Biochemist: The target is the arsenite efflux transporter metallochaperone ArsD: MTAVHVFDPAMCCSTGICGPSVDAELVRFAADLDWLKSQGIAVERFNLSQQPAAFADDAAVKVALETKGEAGLPVIKVDGEIKSSGVYPSRDELAAWAGLPVNAESAPKATSSGCCGPSTSSADPAKKSGCC

The starting minibinder is: HRLFKIIYYIIKLIKTIIEIIRLIRKLIRLLREARRRRGESGEERREREREIRKALIMILIYHVEAERTIEKLKKLL

This is the structural model for those sequences.
């Protein structure tokens, strides 16, 4: 059984909404983790300020903190092996590490591409302002 | 094998305390350097601040580890 463990920095919220601001990268990553859960992958997140014991119990995470400090977070572990440190990986990277088929179109859709999906058949170059 | 577990946890606790002491000494050095090097600016100050924050985080982590090790020892005794 595949298990993904995420060790978040103290200032991170699991939803990407931390106080009055929204961090789009954290929101995207949270959605990617929810997607992994929908695929049957066991996902757990640990926050340094809320679950410091989880960080203390993991020797590899302690080394990352000793070496990089907070810059070494987040740490992503898959089946006990660290796959990344200090970055929020893409959905494709997460899927590959979890042993899921990598879909060509499974990449997160940039909201800047708007609501105009692939059904946009060679429309006029004059694009509408305000997609949907 | 209770005795082996007790010895294991005692050794672990001692190592953890040594690491905490090492980090506290490092933190004191960094704070002394900050006072002596007035007028420094730029990357040197930012690097020292990163080192200070890292030391504080690791002290927290080792403190939590020590508390849990003590709890495990209490259950064995």
């Amino acid at each position: 059984m595949t298990a993904v463990h995420v060790f978040d920095p103290a200032m991170c919220c699991s939803t990407g909404i931390c106080g009055p601001s929204v961090d789009a990268e954290l929101v995207r990553f949270a959605a990617d983790l929810d997607w992994l859960k929908s695929q049957g992958i066991a996902v757990e997140r640990f926050n340094l300020s809320q679950q410091p014991a989880a960080f203390a119990d993991d020797a590899a995470v302690k080394v990352a903190l000793e070496t990089k400090g907070e810059a070494g977070l987040p740490v992503i572990k898959v089946d006990g092996e660290i796959k990344s440190s200090g970055v929020y990986p893409s959905r494709d990277e997460l899927a590959a590490w979890a042993g899921l088929p990598v879909n060509a179109e499974s990449a997160p859709k940039a909201t800047s591409s708007g609501c105009c999906g692939p059904s946009t058949s060679s429309a006029d170059p004059a694009k509408k302002s305000g997609c949907c | 094998h209770r005795l082996f577990k007790i010895i294991y946890y005692i050794i672990k606790l001692i190592k953890t305390i040594i690491e905490i002491i090492r980090l506290i000494r490092k933190l004191i050095r960094l704070l002394r350097e900050a006072r002596r090097r007035r007028g420094e600016s730029g990357e040197e100050r930012r690097e020292r601040e990163r080192e200070i924050r890292k030391a504080l985080i690791m002290i927290l982590i080792y403190h939590v580890e020590a508390e849990r090790t003590i709890e495990k020892l209490k259950k064995l005794l």

Every structure and binding effect we discuss is a computational prediction, not a measurement.

Is binding lower or higher after changing the binder's arginine 68 to methionine?

Structural biologist: Higher, in the prediction. Arg68, on the binder's second helix, rests against target Ala53 and forms a salt bridge with Asp57. Methionine gives up that bridge but lies against both residues, and binder Arg22 gains a salt bridge to target Glu66. A flexible, nonpolar chain apparently suits this spot. This design becomes the template, the best so far, on which further substitutions are made.

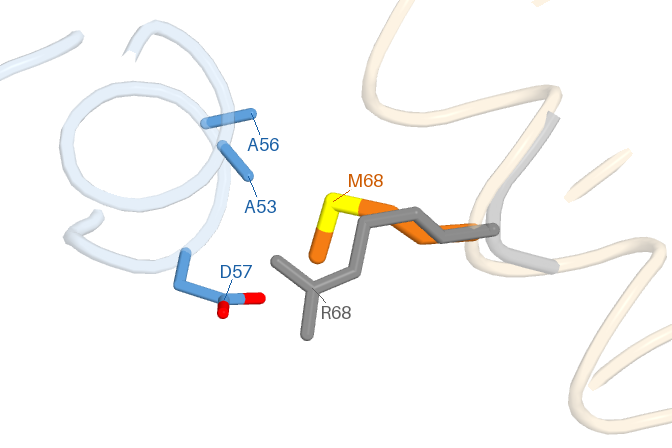
Arginine 68 to methionine near target Ala53, Ala56 and Asp57, with the old side chain gray, the new one orange and target residues blue. These views use one predicted model apiece and draw its polar contacts as dashes; only those that persist from model to model count as bonds in the text.

Biochemist: What do threonine 16 to alanine and lysine 26 to arginine do to the strength of the complex?

Structural biologist: Nothing notable is predicted, so the template stays. Both sit on the first helix, without lasting target contact before or after. Elsewhere, binder Glu19 no longer approaches the like-charged target Glu66, while binder Lys54 loses a hydrogen bond to the backbone of target Thr67. Those changes may offset each other.

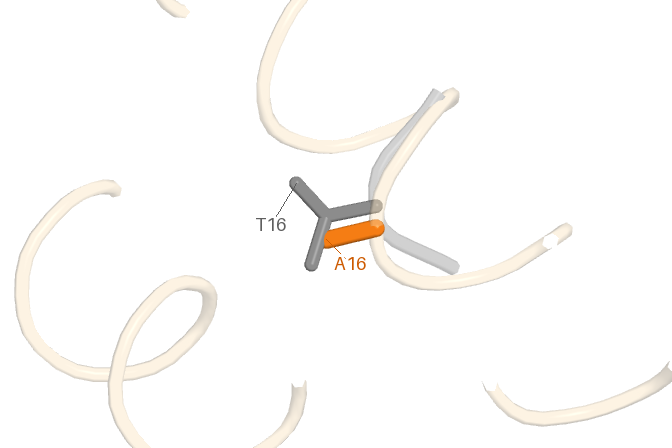
Threonine 16 to alanine, with no target residue close enough to draw.

Biochemist: Is the effect of isoleucine 57 to arginine on affinity positive, negative or null?

Structural biologist: Strongly negative, as computed. Ile57, on the second helix, sits against target Leu65 and Glu70. With arginine, the binder cannot be placed reliably, so there are no new contacts to interpret. A long, charged side chain may be hard to accommodate beside that leucine.

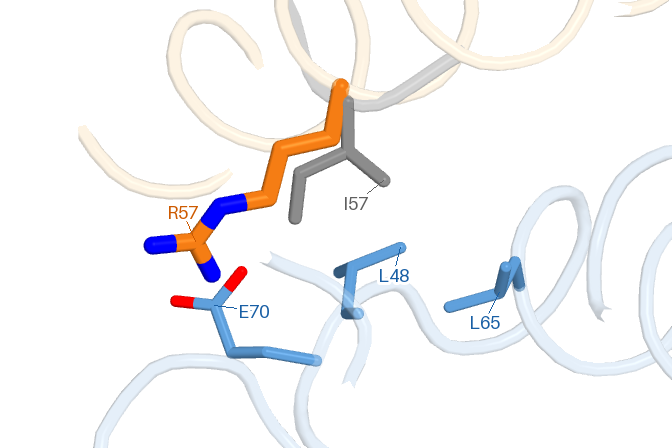
Isoleucine 57 to arginine, laid onto the template's pose, with target Leu48, Leu65 and Glu70.

Biochemist: Is leucine 23 to asparagine, together with isoleucine 57 to leucine, deleterious to binding?

Structural biologist: No, it is predicted to be advantageous, and both enter the template. Leu57 keeps target Leu65 and exchanges Glu70 for Leu48 and Gly69, so its different branching may fit this nonpolar patch better. On the first helix, Leu23 has no stable contact, whereas Asn23 grazes target Glu66. The salt bridge from binder Arg22 drops out. Neither substitution can take the credit alone.

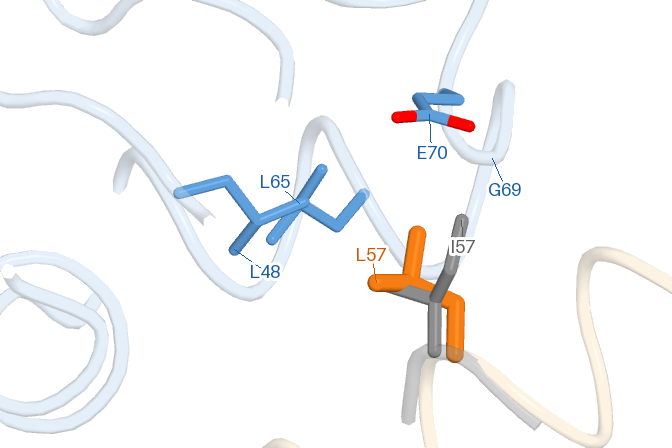
Isoleucine 57 to leucine, with target Leu48, Leu65, Gly69 and Glu70.

Biochemist: How does the leucine 57 to proline design stack up against the template?

Structural biologist: Far behind on predicted binding. Leucine touches target Leu48, Leu65 and Gly69, while proline yields no trustworthy arrangement of the complex. Proline lacks the backbone amide hydrogen that a helix uses, so it probably distorts the second helix as well as removing leucine's reach.

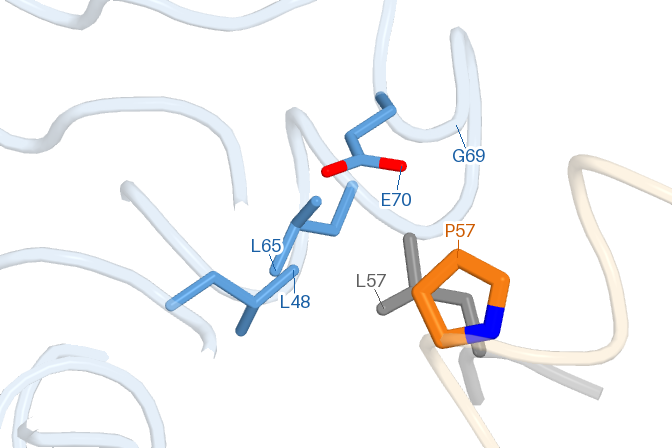
Leucine 57 to proline, with target Leu48, Leu65, Gly69 and Glu70.

Biochemist: Is binding lower or higher after methionine 58 to lysine?

Structural biologist: Much lower, by prediction. Met58, on the second helix, lies against target Leu65 and Glu66, and with lysine the binder's position becomes uncertain. The two side chains are similar in length, which suggests that the trouble is putting a charge against Leu65.

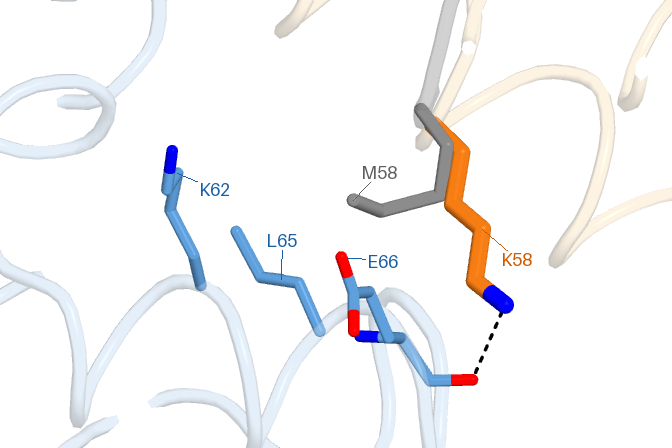
Methionine 58 to lysine, with target Lys62, Leu65 and Glu66.

Biochemist: What do glutamate 19 to glutamine and leucine 60 to phenylalanine do to the complex?

Structural biologist: They are expected to strengthen it, and both are carried forward. Gln19, on the first helix, makes no lasting contact but removes a negative charge near target Glu66. On the second helix, Leu60 has no steady partner, whereas Phe60 reaches target Pro52. Aromatic rings often sit well against proline, though this design alone cannot separate the two effects.

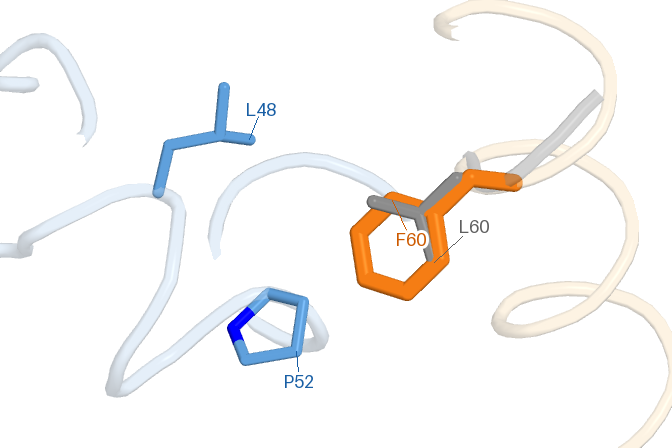
Leucine 60 to phenylalanine, with target Leu48 and Pro52.

Biochemist: Is the effect of arginine 22 to asparagine plus methionine 58 to arginine positive, negative or null?

Structural biologist: Strongly negative for predicted affinity. In the current template, Arg22 on the first helix again pairs with target Glu66, and asparagine loses that bridge. Arg58 touches Glu66 and hydrogen-bonds to its backbone, but lacks methionine's contact with target Leu65. Binder Tyr62 also settles against Glu66, while binder Lys54 loses its hold on that residue. Arg58 may be displacing Lys54, but either substitution could contribute.

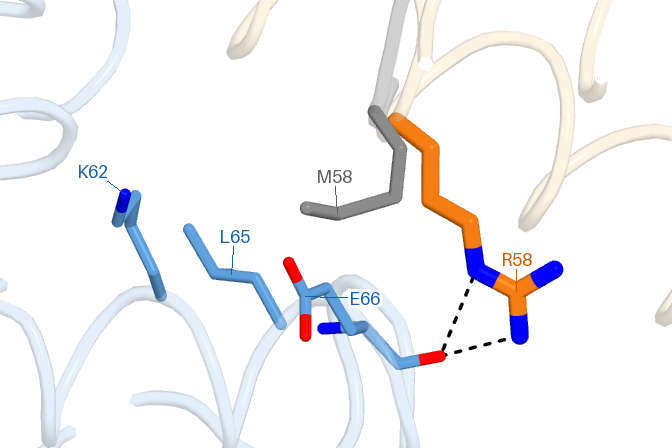
Methionine 58 to arginine, with target Lys62, Leu65 and Glu66.

Biochemist: Is histidine 1 to serine deleterious to binding?

Structural biologist: No, it is computed to be advantageous, and Ser1 joins the template. The position lies in a loop at the start of the binder, where neither residue keeps contact with the target. The contacts do not explain the gain.

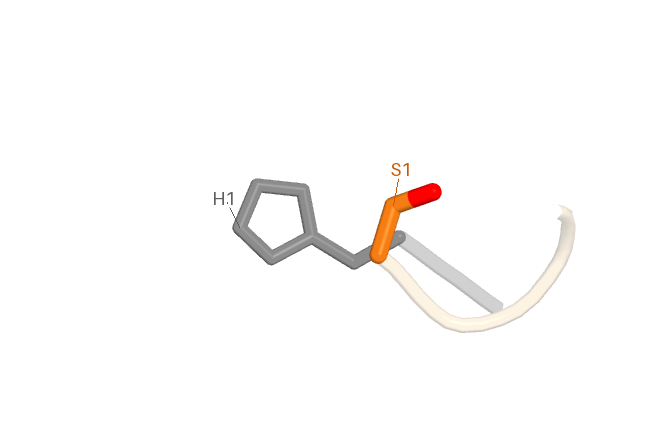
Histidine 1 to serine, with no target residue close enough to draw.

Biochemist: How does changing glutamine 19 to glutamate compare with the template?

Structural biologist: Roughly level in predicted binding, so Gln19 stays. Neither residue holds a target contact here. Since restoring the charge makes little difference, Phe60 is the likelier source of the earlier joint gain.

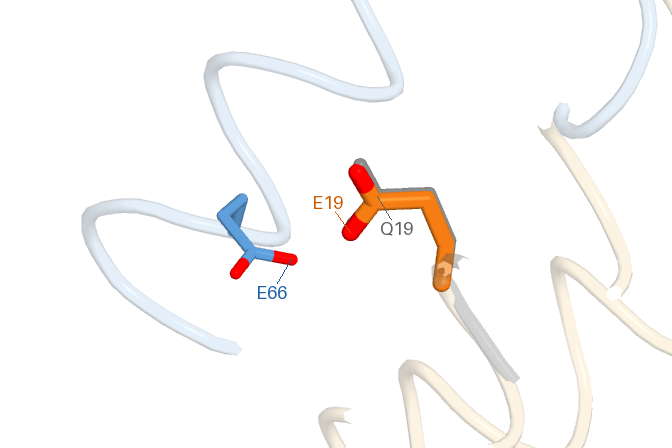
Glutamine 19 to glutamate, with target Glu66.

Biochemist: Is binding lower or higher after leucine 57 to methionine and methionine 68 to phenylalanine?

Structural biologist: Much lower, as modelled. Met57 keeps target Leu65 and Gly69 but trades Leu48 for Glu70. Phe68 keeps target Ala53 and loses Asp57, and binder Val64 comes away from target Ala56. The fit seems to loosen at two separate places, and I cannot say which matters more.

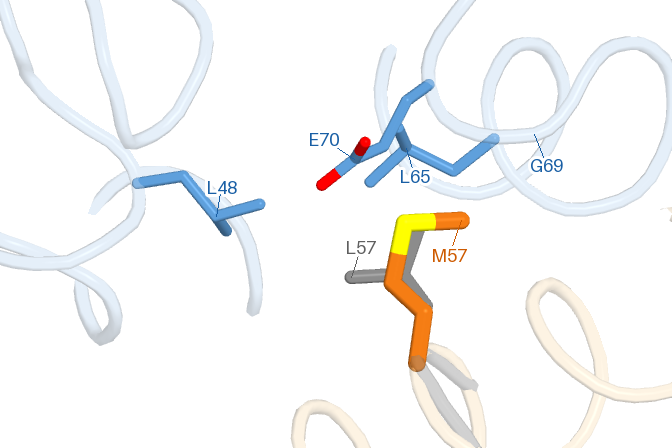
Leucine 57 to methionine, with target Leu48, Leu65, Gly69 and Glu70.

Biochemist: What do leucine 57 to isoleucine and tyrosine 62 to arginine do to the strength of the complex?

Structural biologist: They weaken it in the prediction. Isoleucine also trades target Leu48 for Glu70. Binder Tyr62, on the second helix, only brushes target Lys62 and Glu66; arginine forms a salt bridge with Glu66 but brings a positive charge near Lys62. Binder Lys54 loses its Glu66 contacts and binder Val64 loses target Ala53. New contacts, from Lys54 to target Lys68 and from binder Ile61 to target Leu48, apparently do not compensate.

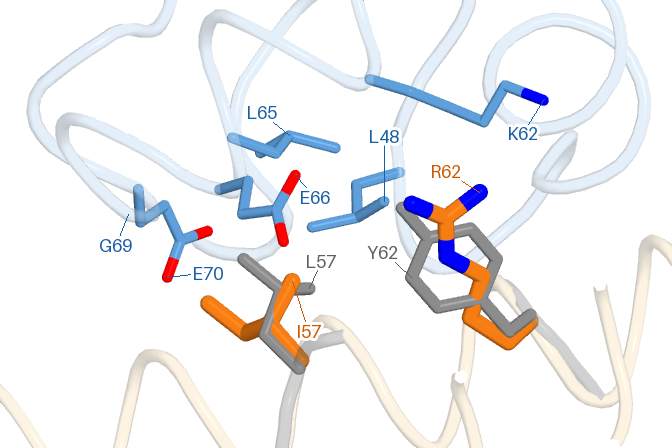
Leucine 57 to isoleucine and tyrosine 62 to arginine, with target Leu48, Lys62, Leu65, Glu66, Gly69 and Glu70.

Biochemist: Is the effect of methionine 58 to lysine with valine 64 to phenylalanine positive, negative or null?

Structural biologist: Strongly negative for computed affinity. In the template, Met58 meets target Leu65 and Glu66, and Val64, further along the same helix, nestles against target Pro52, Ala53 and Ala56. The new design has no dependable placement. Lys58 does that by itself, so we learn little about phenylalanine at 64.

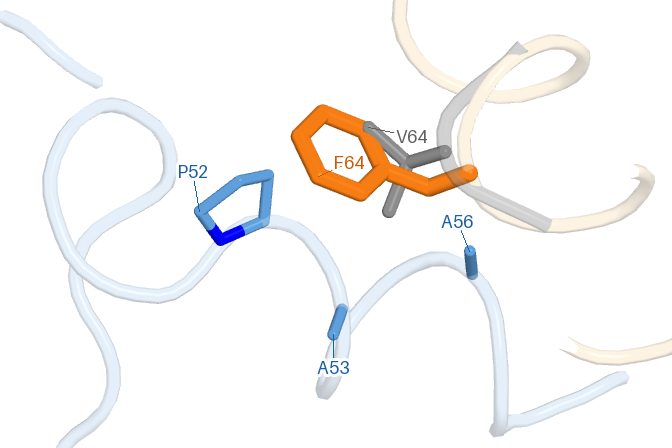
Valine 64 to phenylalanine, with target Pro52, Ala53 and Ala56.

Biochemist: Is the binder's glutamate 65 to leucine deleterious?

Structural biologist: Yes, it is predicted to be. Glu65, on the second helix, forms a salt bridge with target Lys62. Leucine touches target Ala56 instead, and binder Tyr62 leans onto Lys62. The added packing seems to be worth less than the charge pair.

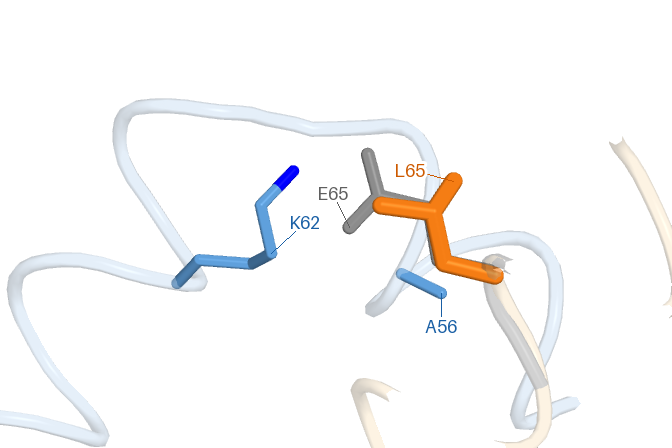
Glutamate 65 to leucine, with target Ala56 and Lys62.

Biochemist: How does the tyrosine 62 to asparagine design stack up?

Structural biologist: Behind the template on modelled binding. Tyrosine only skims target Lys62 and Glu66, and the shorter asparagine holds no contact. Binder Lys54 also loses its hydrogen bond to the Glu66 backbone, so the ring may help indirectly by supporting the neighbouring geometry.

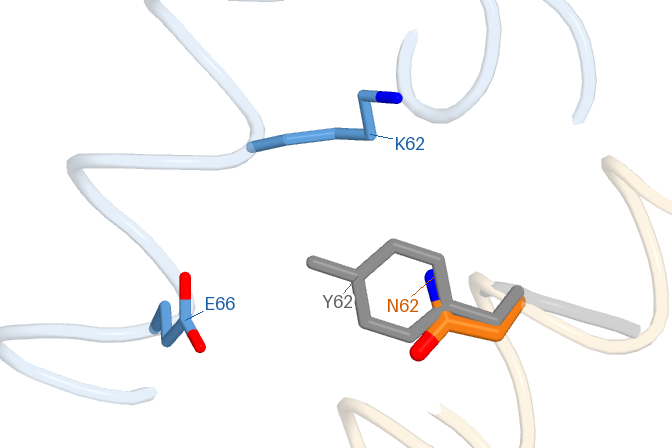
Tyrosine 62 to asparagine, with target Lys62 and Glu66.

Biochemist: Is binding lower or higher after lysine 54 to leucine?

Structural biologist: It is predicted to be much lower. Lys54, on the second helix, hydrogen-bonds to the backbone of target Glu66 and Thr67 and lies against Glu66 and Gly69. Leucine retains only Gly69, although binder Glu65 gains packing against target Lys62. Lysine's amino group probably caps carbonyls exposed at the end of a target helix, which a hydrocarbon side chain cannot do.

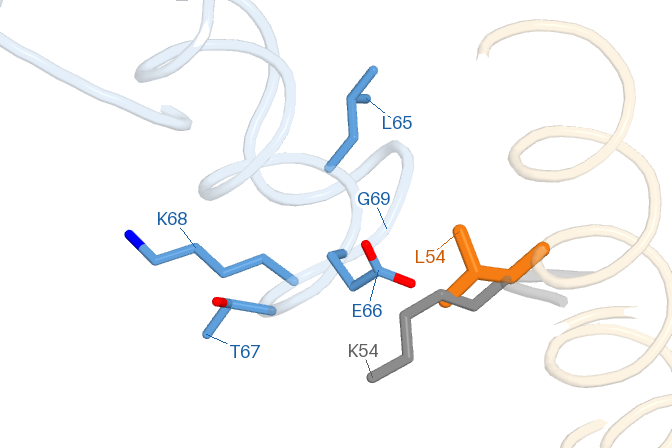
Lysine 54 to leucine, with target Leu65, Glu66, Thr67, Lys68 and Gly69.

Biochemist: What do lysine 12 to glycine and tyrosine 62 to arginine do to the complex?

Structural biologist: They are computed to weaken it. Lys12, on the first helix, lightly touches target Asp57; glycine does not, and it generally makes helices less stable. Arg62 again replaces tyrosine's light contacts with a bridge to target Glu66, close to the like-charged target Lys62. Binder Arg22 and Lys54 both lose Glu66, suggesting competition for it, though neither Arg62 design isolates that substitution.

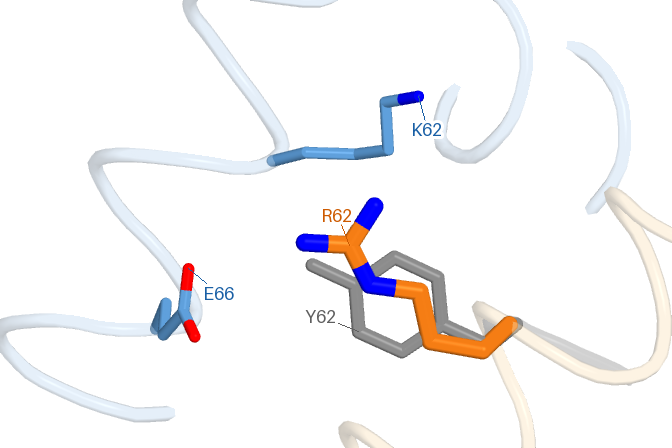
Tyrosine 62 to arginine, with target Lys62 and Glu66.

Biochemist: Is the effect of glutamate 65 to tryptophan on affinity positive, negative or null?

Structural biologist: Strongly negative, in the prediction. Glutamate's pairing with target Lys62 is no longer possible, and no reliable bound arrangement emerges. Leucine removes the same charge at a smaller cost, so tryptophan's bulk probably adds to the harm.

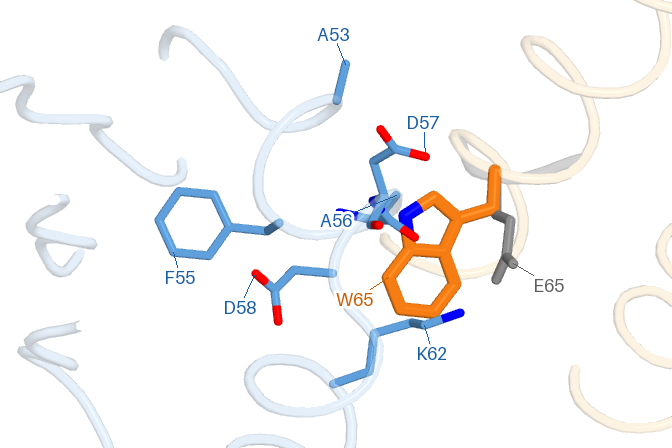
Glutamate 65 to tryptophan, laid onto the template's pose, with target Ala53, Phe55, Ala56, Asp57, Asp58 and Lys62.

Biochemist: Is methionine 58 to lysine, alone on the current template, deleterious to binding?

Structural biologist: Yes, severely so by prediction. Methionine's fit against target Leu65 and Glu66 again gives way to a complex with no clear arrangement. The substitutions adopted in the meantime do not appear to make a charge tolerable here.

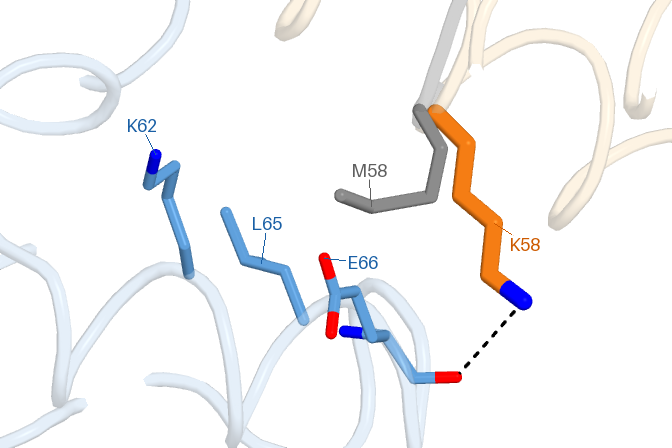
Methionine 58 to lysine, with target Lys62, Leu65 and Glu66.

Biochemist: Which design is best overall?

Structural biologist: The template that combines arginine 68 to methionine, leucine 23 to asparagine, isoleucine 57 to leucine, glutamate 19 to glutamine, leucine 60 to phenylalanine and histidine 1 to serine. It is predicted to bind far better than the starting design, and its interface is modelled with confidence.

Its sequence is: SRLFKIIYYIIKLIKTIIQIIRNIRKLIRLLREARRRRGESGEERREREREIRKALLMIFIYHVEAEMTIEKLKKLL

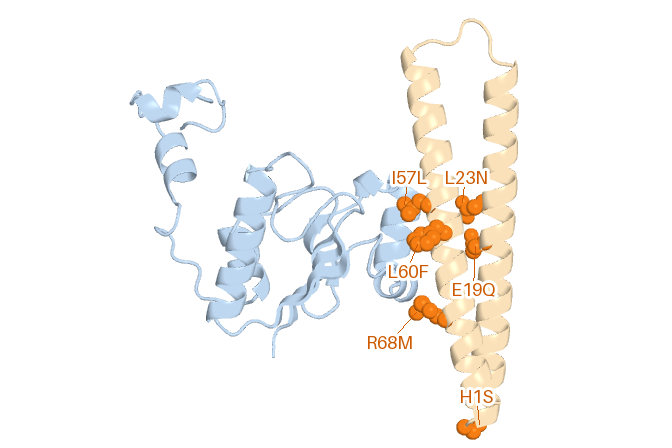
The whole final complex, with the target pale blue, the binder pale orange and side chains that differ from the start as orange spheres.

Biochemist: What does this target want from a binder?

Structural biologist: The predictions favor a largely nonpolar face on the binder's second helix. Leu57 reaches target Leu48, Leu65 and Gly69, Met58 covers target Leu65 and Glu66, and the aromatic Phe60 meets target Pro52. The flexible Met68 lies against target Ala53 and Asp57. Binder Ile61 and Val64 fill in around target Ala56, though neither is varied alone.

They also favor specific polar partners around that face: Lys54 for the backbone of target Glu66 and Thr67, and Glu65 for target Lys62. Binder Arg22 adds a salt bridge to Glu66, although one design improves while losing it, and Tyr62 seems worth keeping despite its light contact.

On the binder, the predictions argue against positive charge at 57 or 58, proline at 57, and nonpolar replacements for Lys54 or Glu65, especially a bulky one at 65. Designs that bring another arginine to target Glu66 also fare worse, each losing the hydrogen bond that Lys54 already makes there.